# Reading a minibinder interface on a blue light sensor protein

The target, a blue light sensor protein from Comamonadaceae: MSTPLSFFLYSSRLAPDCDPTEVGNIVKVAREFNASHGITGILVFDGERFTQYIEGPASEVDALVAKLPKDSRHTDFLQLNAGDDLEERRYATWSMGYSDVSLDELDIDLMATIDSDAALNLFTKAVAEIDRL

The starting binder, an 80-residue minibinder: PSKIEKIKIKEMREDLREVIYDYLKGLSKPGLSKKERRDILIHAYPRLQVIYHKYKKNVGKEEYKKDVKEVHDELAKKLN

Predicted starting complex, target first:
């Protein structure tokens, strides 16, 4: 029997005062932290906004979710979906996704207005073929 | 394209040139580990995404693809 996992999907906007070069620093630090805490998932940045899916042990996901809205490097934090009964991970590692084309198809405004399970499905499909770093 | 569009394209292309030059210079170092190459790209991609966003709003993504290839090829020859 696998232990149930938690997951969390959100969007946010890079803070106006935050240089895009800081995004690389965020990713480098987050990769190391998440690997050591059993957090997997994917972060995407479209030039203005972040969308991130994280999954892992409930205590670790809850701790990140508590900290994320307080990080001054982004604004407009919006939960899109969450759950605590994920039976198996969707991702093997935590990484940053990159694509000129697939990210154009990621409609954050739509995801914010539809059913949360539909939003998760749209995100998952949009990043399925994306390159990962 | 209008005069204003030509000025915007030139400015965006210079931004693109700066980002591509930085990462190509980094990648030209001999003996880079896989991790070191990944770190260079992790810092470059967010800058490229901001520029891509500007291209989409002003001239379109096909112009971005064309300019990236032209600038990359020009700078790669210069650095080798």
């Amino acid at each position: 029997m696998s232990t149930p996992l938690s997951f969390f999907l959100y969007s946010s906007r890079l803070a106006p005062d935050c240089d895009p070069t800081e995004v690389g620093n965020i990713v480098k630090v987050a990769r190391e932290f998440n690997a050591s805490h059993g957090i997997t998932g994917i972060l995407v940045f479209d030039g203005e906004r972040f969308t991130q899916y994280i999954e892992g042990p409930a205590s670790e996901v809850d701790a990140l979710v508590a900290k994320l809205p307080k990080d001054s490097r982004h604004t407009d934090f919006l939960q899109l979906n969450a759950g605590d009964d994920l039976e198996e991970r969707r991702y093997a590692t935590w990484s940053m996704g990159y694509s000129d084309v697939s990210l154009d198809e990621l409609d954050i405004d739509l995801m914010a207005t539809i059913d949360s399970d539909a939003a998760l499905n749209l995100f998952t499909k949009a990043v399925a073929e994306i390159d990962r770093l | 394209p209008s005069k204003i569009e030509k000025i915007k394209i030139k400015e965006m292309r210079e931004d693109l040139r700066e980002v591509i030059y930085d990462y190509l210079k980094g990648l030209s170092k001999p003996g880079l580990s896989k991790k070191e190459r990944r770190d260079i790209l992790i810092h470059a991609y967010p800058r490229l995404q901001v520029i891509y966003h500007k291209y989409k709003k002003n001239v379109g993504k096909e112009e971005y693809k064309k300019d990236v290839k032209e600038v990359h090829d020009e700078l790669a020859k210069k650095l080798n």

The site has a nonpolar middle, formed by target Val23, Val27, Phe45 and Met96. The target's basic Lys28 and Arg31 lie on one side and its acidic Asp100, Asp104 and Glu105 on the other. The binder lays its second helix across this surface, while its third helix approaches the acidic side.

All structures and binding outcomes here are computed predictions, not measurements. Each candidate makes one swap in the parent sequence, the best design so far, and is compared with it.

## The nonpolar middle

Swapping binder proline 46 to aspartate is predicted to weaken binding greatly. Pro46, in the second helix, rests against target Val23 and Phe45, whereas the aspartate candidate cannot be placed reliably on the target. The likely cost is burying a charge among side chains that cannot replace the water around it.

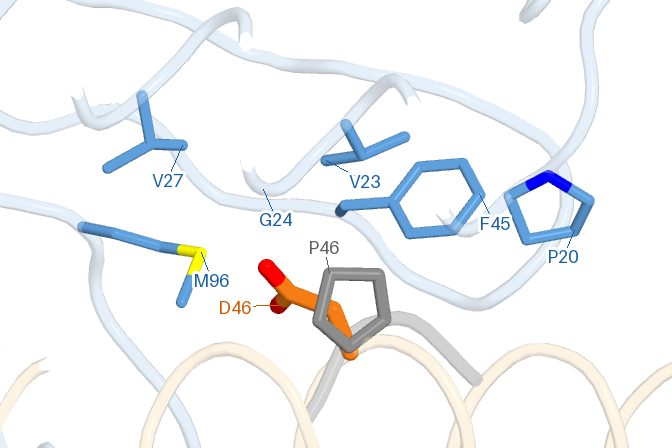
Proline 46 to aspartate, laid onto the parent's pose, with the old side chain gray, the new one orange and target residues, including Val23 and Phe45, blue. These views use one predicted model apiece and draw its polar contacts as dashes; some don't hold up in repeat predictions, and the text doesn't count them.

Changing the binder's neighboring tyrosine 45 to methionine leaves predicted affinity about level. The ring touches target Met96, Tyr98 and Leu133, while methionine keeps only Tyr98. The other contacts appear dispensable, but with no gain the parent sequence stands.

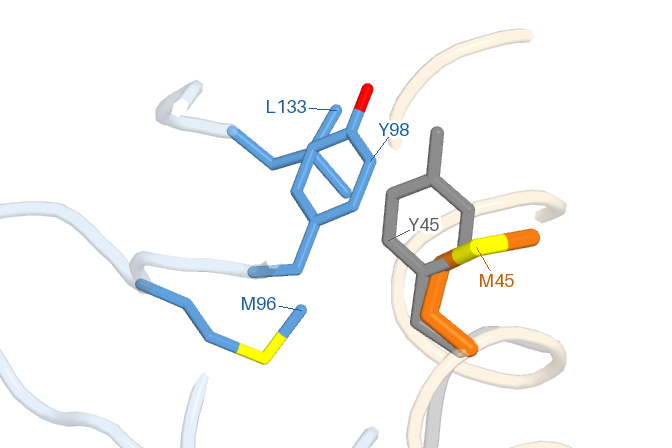
Tyrosine 45 to methionine, beside target Met96, Tyr98 and Leu133.

Predicted affinity falls on swapping binder proline 46 to phenylalanine. The ring keeps target Val23 and Phe45 and adds Val27 and Met96, but binder Ile42 loses touch with target Gly24. The extra bulk may shift the helix, so more contact need not mean a better fit.

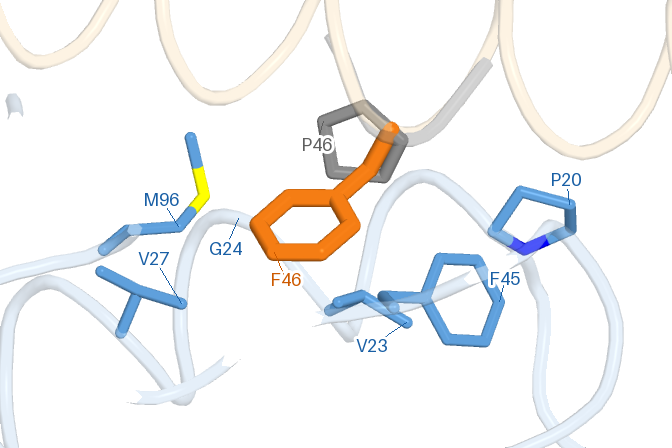
Proline 46 to phenylalanine, among target Val23, Val27, Phe45 and Met96.

Taking binder proline 46 to tryptophan lowers predicted affinity sharply. Proline's fit against target Val23 and Phe45 gives way to an uncertain binding arrangement. Together, the aspartate and aromatic candidates suggest that this spot suits something both compact and nonpolar.

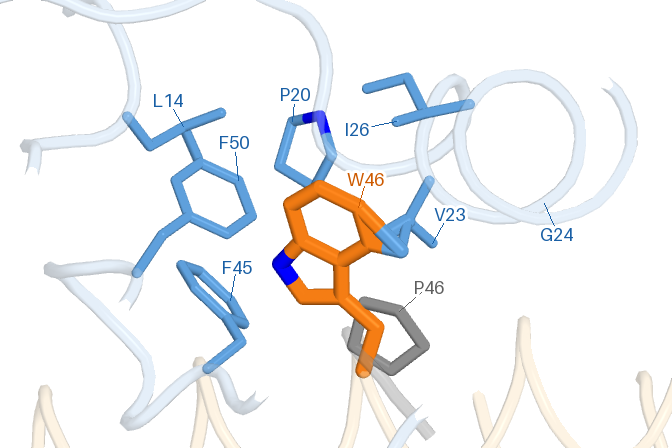
Proline 46 to tryptophan, with target Pro20, Val23, Ile26 and Phe45.

One helical turn along, swapping binder valine 50 to leucine makes little difference to predicted binding. Valine meets target Pro20, Phe45 and Gly47, and leucine retains Pro20 and Gly47. Either aliphatic side chain seems acceptable, and Val50 stays.

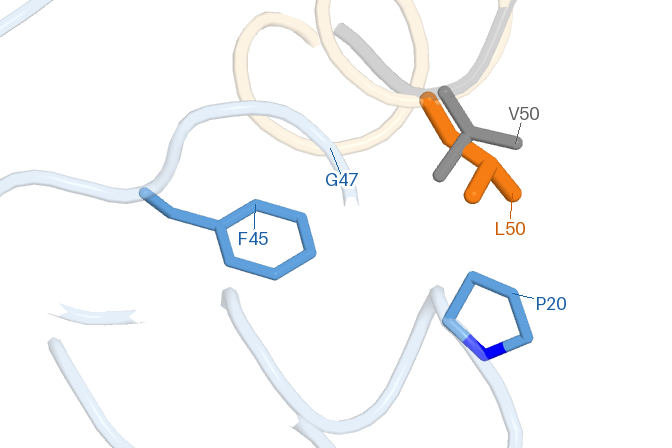
Valine 50 to leucine, near target Pro20, Phe45 and Gly47.

## The charged flanks

Changing binder aspartate 39 to lysine is predicted to weaken binding severely. Asp39, earlier in the second helix, forms a salt bridge with target Lys28, and with lysine there no dependable complex emerges. Reversing the charge probably turns attraction into repulsion, in a region where binder Lys35 and Arg38 already face positive charges.

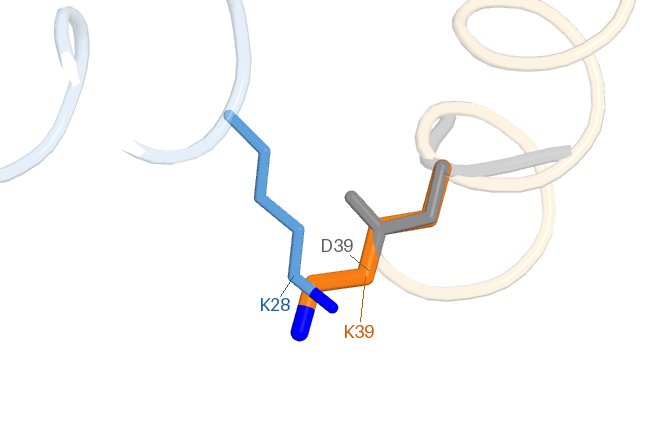
Aspartate 39 to lysine, laid onto the parent's pose beside target Lys28.

Toward the helix's other end, swapping binder tyrosine 52 to asparagine is predicted to strengthen binding greatly. Tyrosine lies against target Asp100 and Asp104, hydrogen bonding to Asp104 and to the backbone of Asp100. The smaller asparagine instead makes a hydrogen bond to target Ser102. An amide suits this polar surface, but the contacts do not explain so large a gain. This candidate becomes the parent sequence.

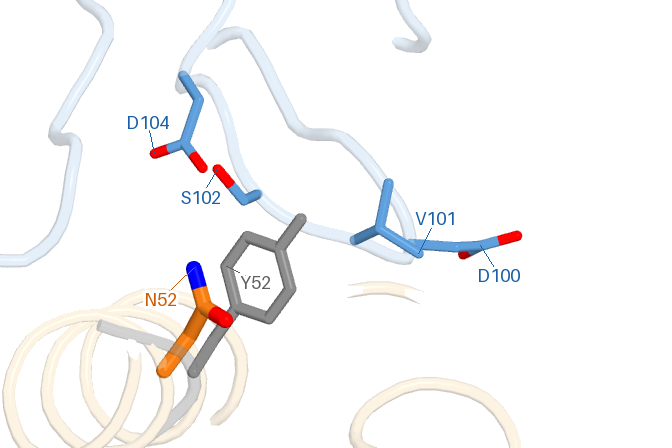
Tyrosine 52 to asparagine, with target Asp100, Ser102 and Asp104.

## Around target Lys28

Predicted affinity rises on changing binder histidine 43 to aspartate. Histidine sits against target Gly24 and hydrogen bonds to Asn25, and aspartate trades these contacts for a salt bridge with Lys28. That lysine also gains contact with binder Ile42 and is no longer close to binder Lys35. Better charge matching is the likely benefit, and Asp43 joins Asn52 in the parent sequence.

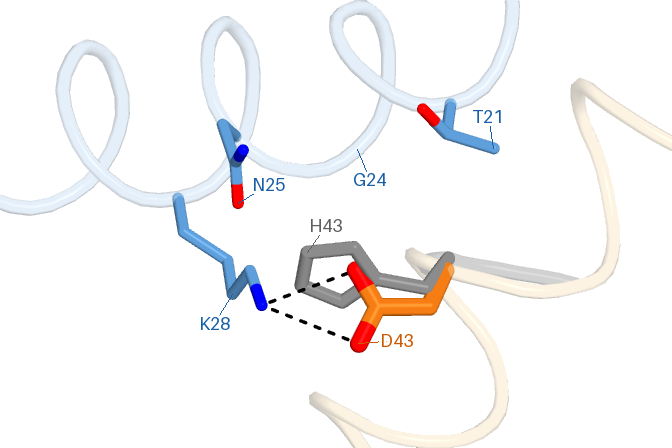
Histidine 43 to aspartate, near target Gly24, Asn25 and Lys28.

Trimming binder isoleucine 42 to valine leaves predicted binding essentially unchanged. Valine, one carbon smaller, loses target Lys28 but still covers Gly24, Val27, Met96 and Leu133. That shared packing seems sufficient, and Ile42 is retained.

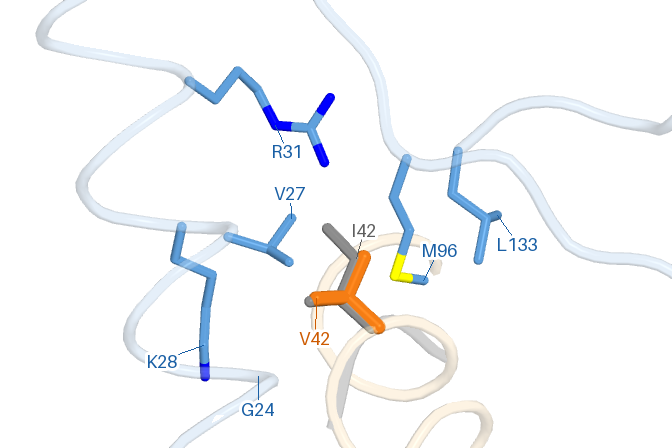
Isoleucine 42 to valine, among target Gly24, Val27, Lys28, Met96 and Leu133.

When the swap is binder aspartate 43 to tryptophan, predicted affinity falls steeply. The salt bridge to target Lys28 disappears, as does that lysine's contact with binder Ile42, and the large ring only grazes target Thr21. This supports the inference that charge pairing is what aspartate contributes.

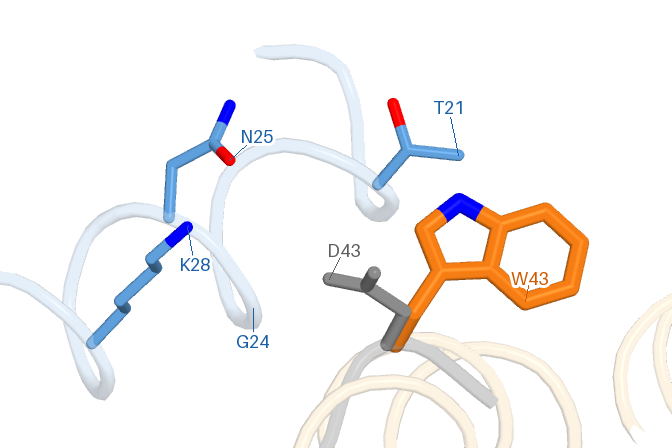
Aspartate 43 to tryptophan, with target Thr21, Gly24, Asn25 and Lys28.

## From target Tyr98 to Glu105

In the binder's third helix, changing lysine 61 to threonine has no clear effect on predicted affinity. Although Lys61 forms a salt bridge with target Asp104 in the starting design, in this parent sequence it only brushes Asp104 and Glu105. Threonine just reaches Asp104, so there is apparently little to lose.

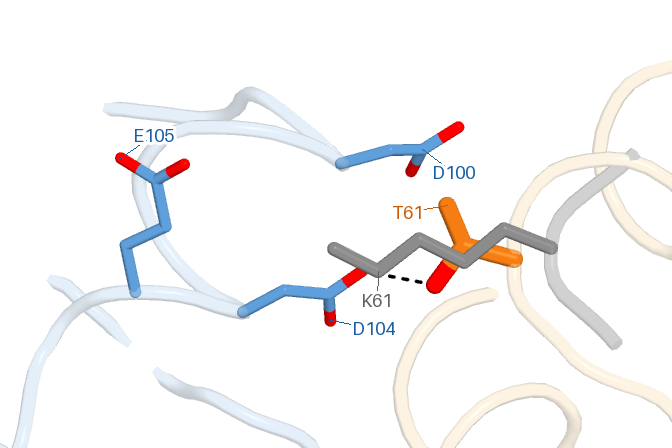
Lysine 61 to threonine, near target Asp100, Asp104 and Glu105.

Predicted binding holds steady on swapping binder asparagine 52 to glutamate. The hydrogen bond to target Ser102 becomes a simple packing contact. An added negative charge might seem costly near this acidic stretch, but the modelled glutamate meets the neutral serine, which may explain the tolerance.

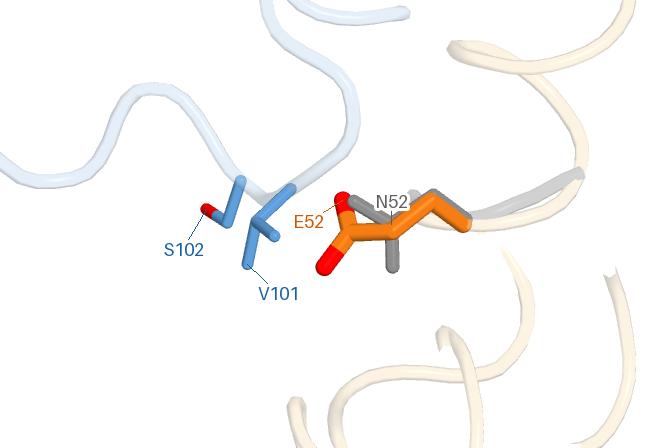
Asparagine 52 to glutamate, beside target Val101 and Ser102.

Returning binder asparagine 52 to tyrosine gives about the same predicted affinity. Tyrosine lies against target Ser102 and Asp104 and hydrogen bonds to Asp104 instead of Ser102, while binder Tyr45 gains a hydrogen bond to the backbone of target Ser99. Reversing the earlier swap thus does not undo its large gain. The binder now carries Asp43, so the effect of position 52 may depend on the rest of the sequence.

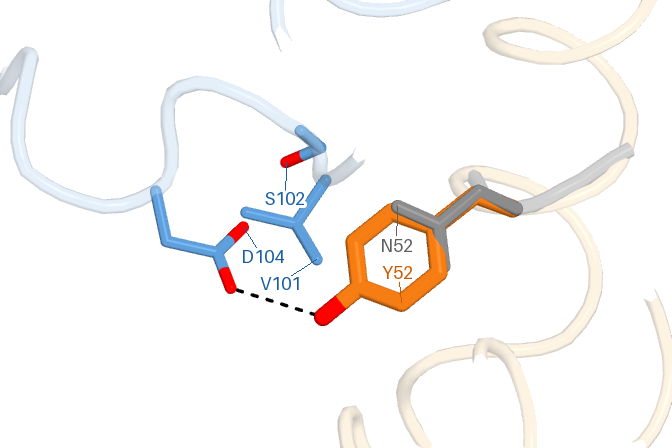
Asparagine 52 to tyrosine, with target Val101, Ser102 and Asp104.

Changing binder tyrosine 45 to phenylalanine is predicted neither to strengthen nor to weaken binding appreciably. Without its hydroxyl, the ring still meets target Tyr98 and also reaches Leu133. As with methionine, nonpolar contact with Tyr98 appears to be enough.

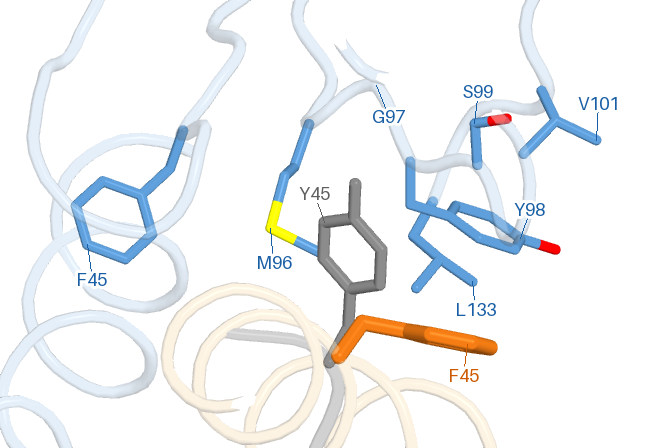
Binder tyrosine 45 to phenylalanine, near target Met96, Tyr98 and Leu133.

Lengthening binder asparagine 52 to glutamine leaves predicted affinity about where it is. The longer amide touches target Ser102 without the hydrogen bond, another sign that this bond is not essential.

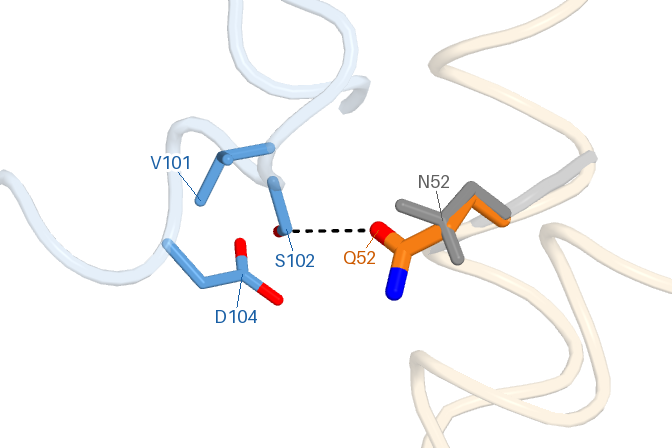
Asparagine 52 to glutamine, beside target Val101, Ser102 and Asp104.

The candidate that changes binder lysine 61 to histidine roughly matches the parent sequence in predicted binding. Glancing contacts with target Asp104 and Glu105 give way to packing against Asp100 and Val101 and a hydrogen bond to the Asp100 backbone. Why these bring no gain is unclear. The parent sequence still carries only the Asp43 and Asn52 swaps.

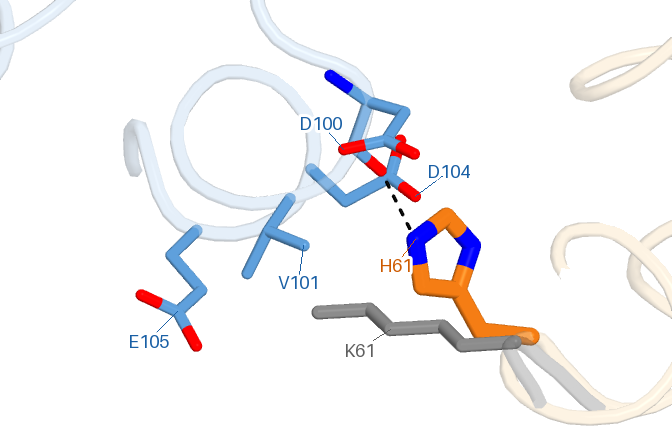
Lysine 61 to histidine, with target Asp100, Val101, Asp104 and Glu105.

Swapping binder asparagine 52 to arginine is predicted to strengthen binding. In place of the hydrogen bond to target Ser102, arginine lies along Val101 and forms a salt bridge with Asp104. Binder Gln49 also gains contact with target Phe45, and binder Tyr64 with target Val101. Arginine plausibly suits this mixed surface by offering a hydrocarbon stem to the valine and a positive tip to the aspartate. The swap is kept.

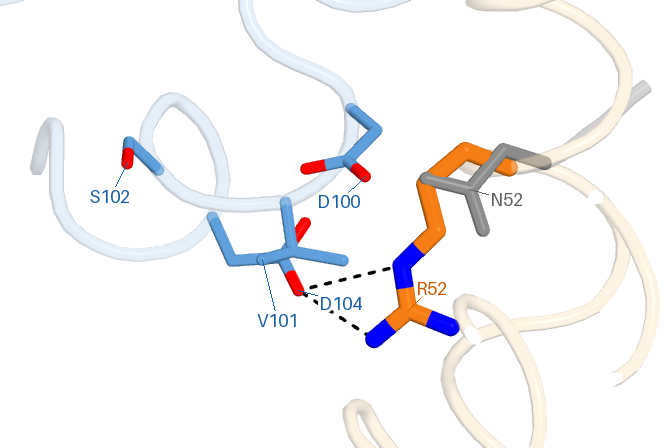
Asparagine 52 to arginine, among target Asp100, Val101, Ser102 and Asp104.

## The whole interface

The best design overall changes the starting binder's histidine 43 to aspartate and tyrosine 52 to arginine. Its predicted affinity is far above that of the start, and its interface is modelled with confidence.

Its sequence: PSKIEKIKIKEMREDLREVIYDYLKGLSKPGLSKKERRDILIDAYPRLQVIRHKYKKNVGKEEYKKDVKEVHDELAKKLN

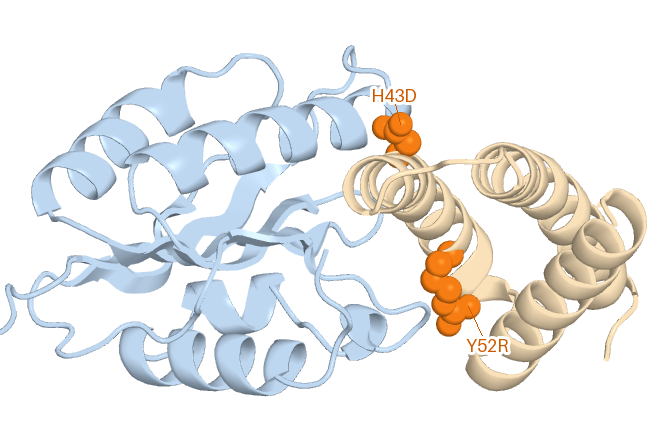
The whole final complex, with the target pale blue, the binder pale orange and the side chains that differ from the start as orange spheres.

The predictions favor a helix with a nonpolar center and charges that complement each flank. At the center, binder Pro46 fits against target Val23 and Phe45, and aspartate or bulky aromatic rings are best avoided there. The surrounding nonpolar positions of the binder are more forgiving: isoleucine or valine at 42, tyrosine, phenylalanine or methionine at 45, and valine or leucine at 50.

Facing target Lys28, the predictions favor aspartate at binder positions 39 and 43, and strongly disfavor lysine at 39 or tryptophan at 43. On the acidic flank, binder position 61 shows no clear preference among the residues tried. Binder position 52 tolerates several polar side chains but fares best with arginine, which is long enough to lie along target Val101 and pair its charge with Asp104.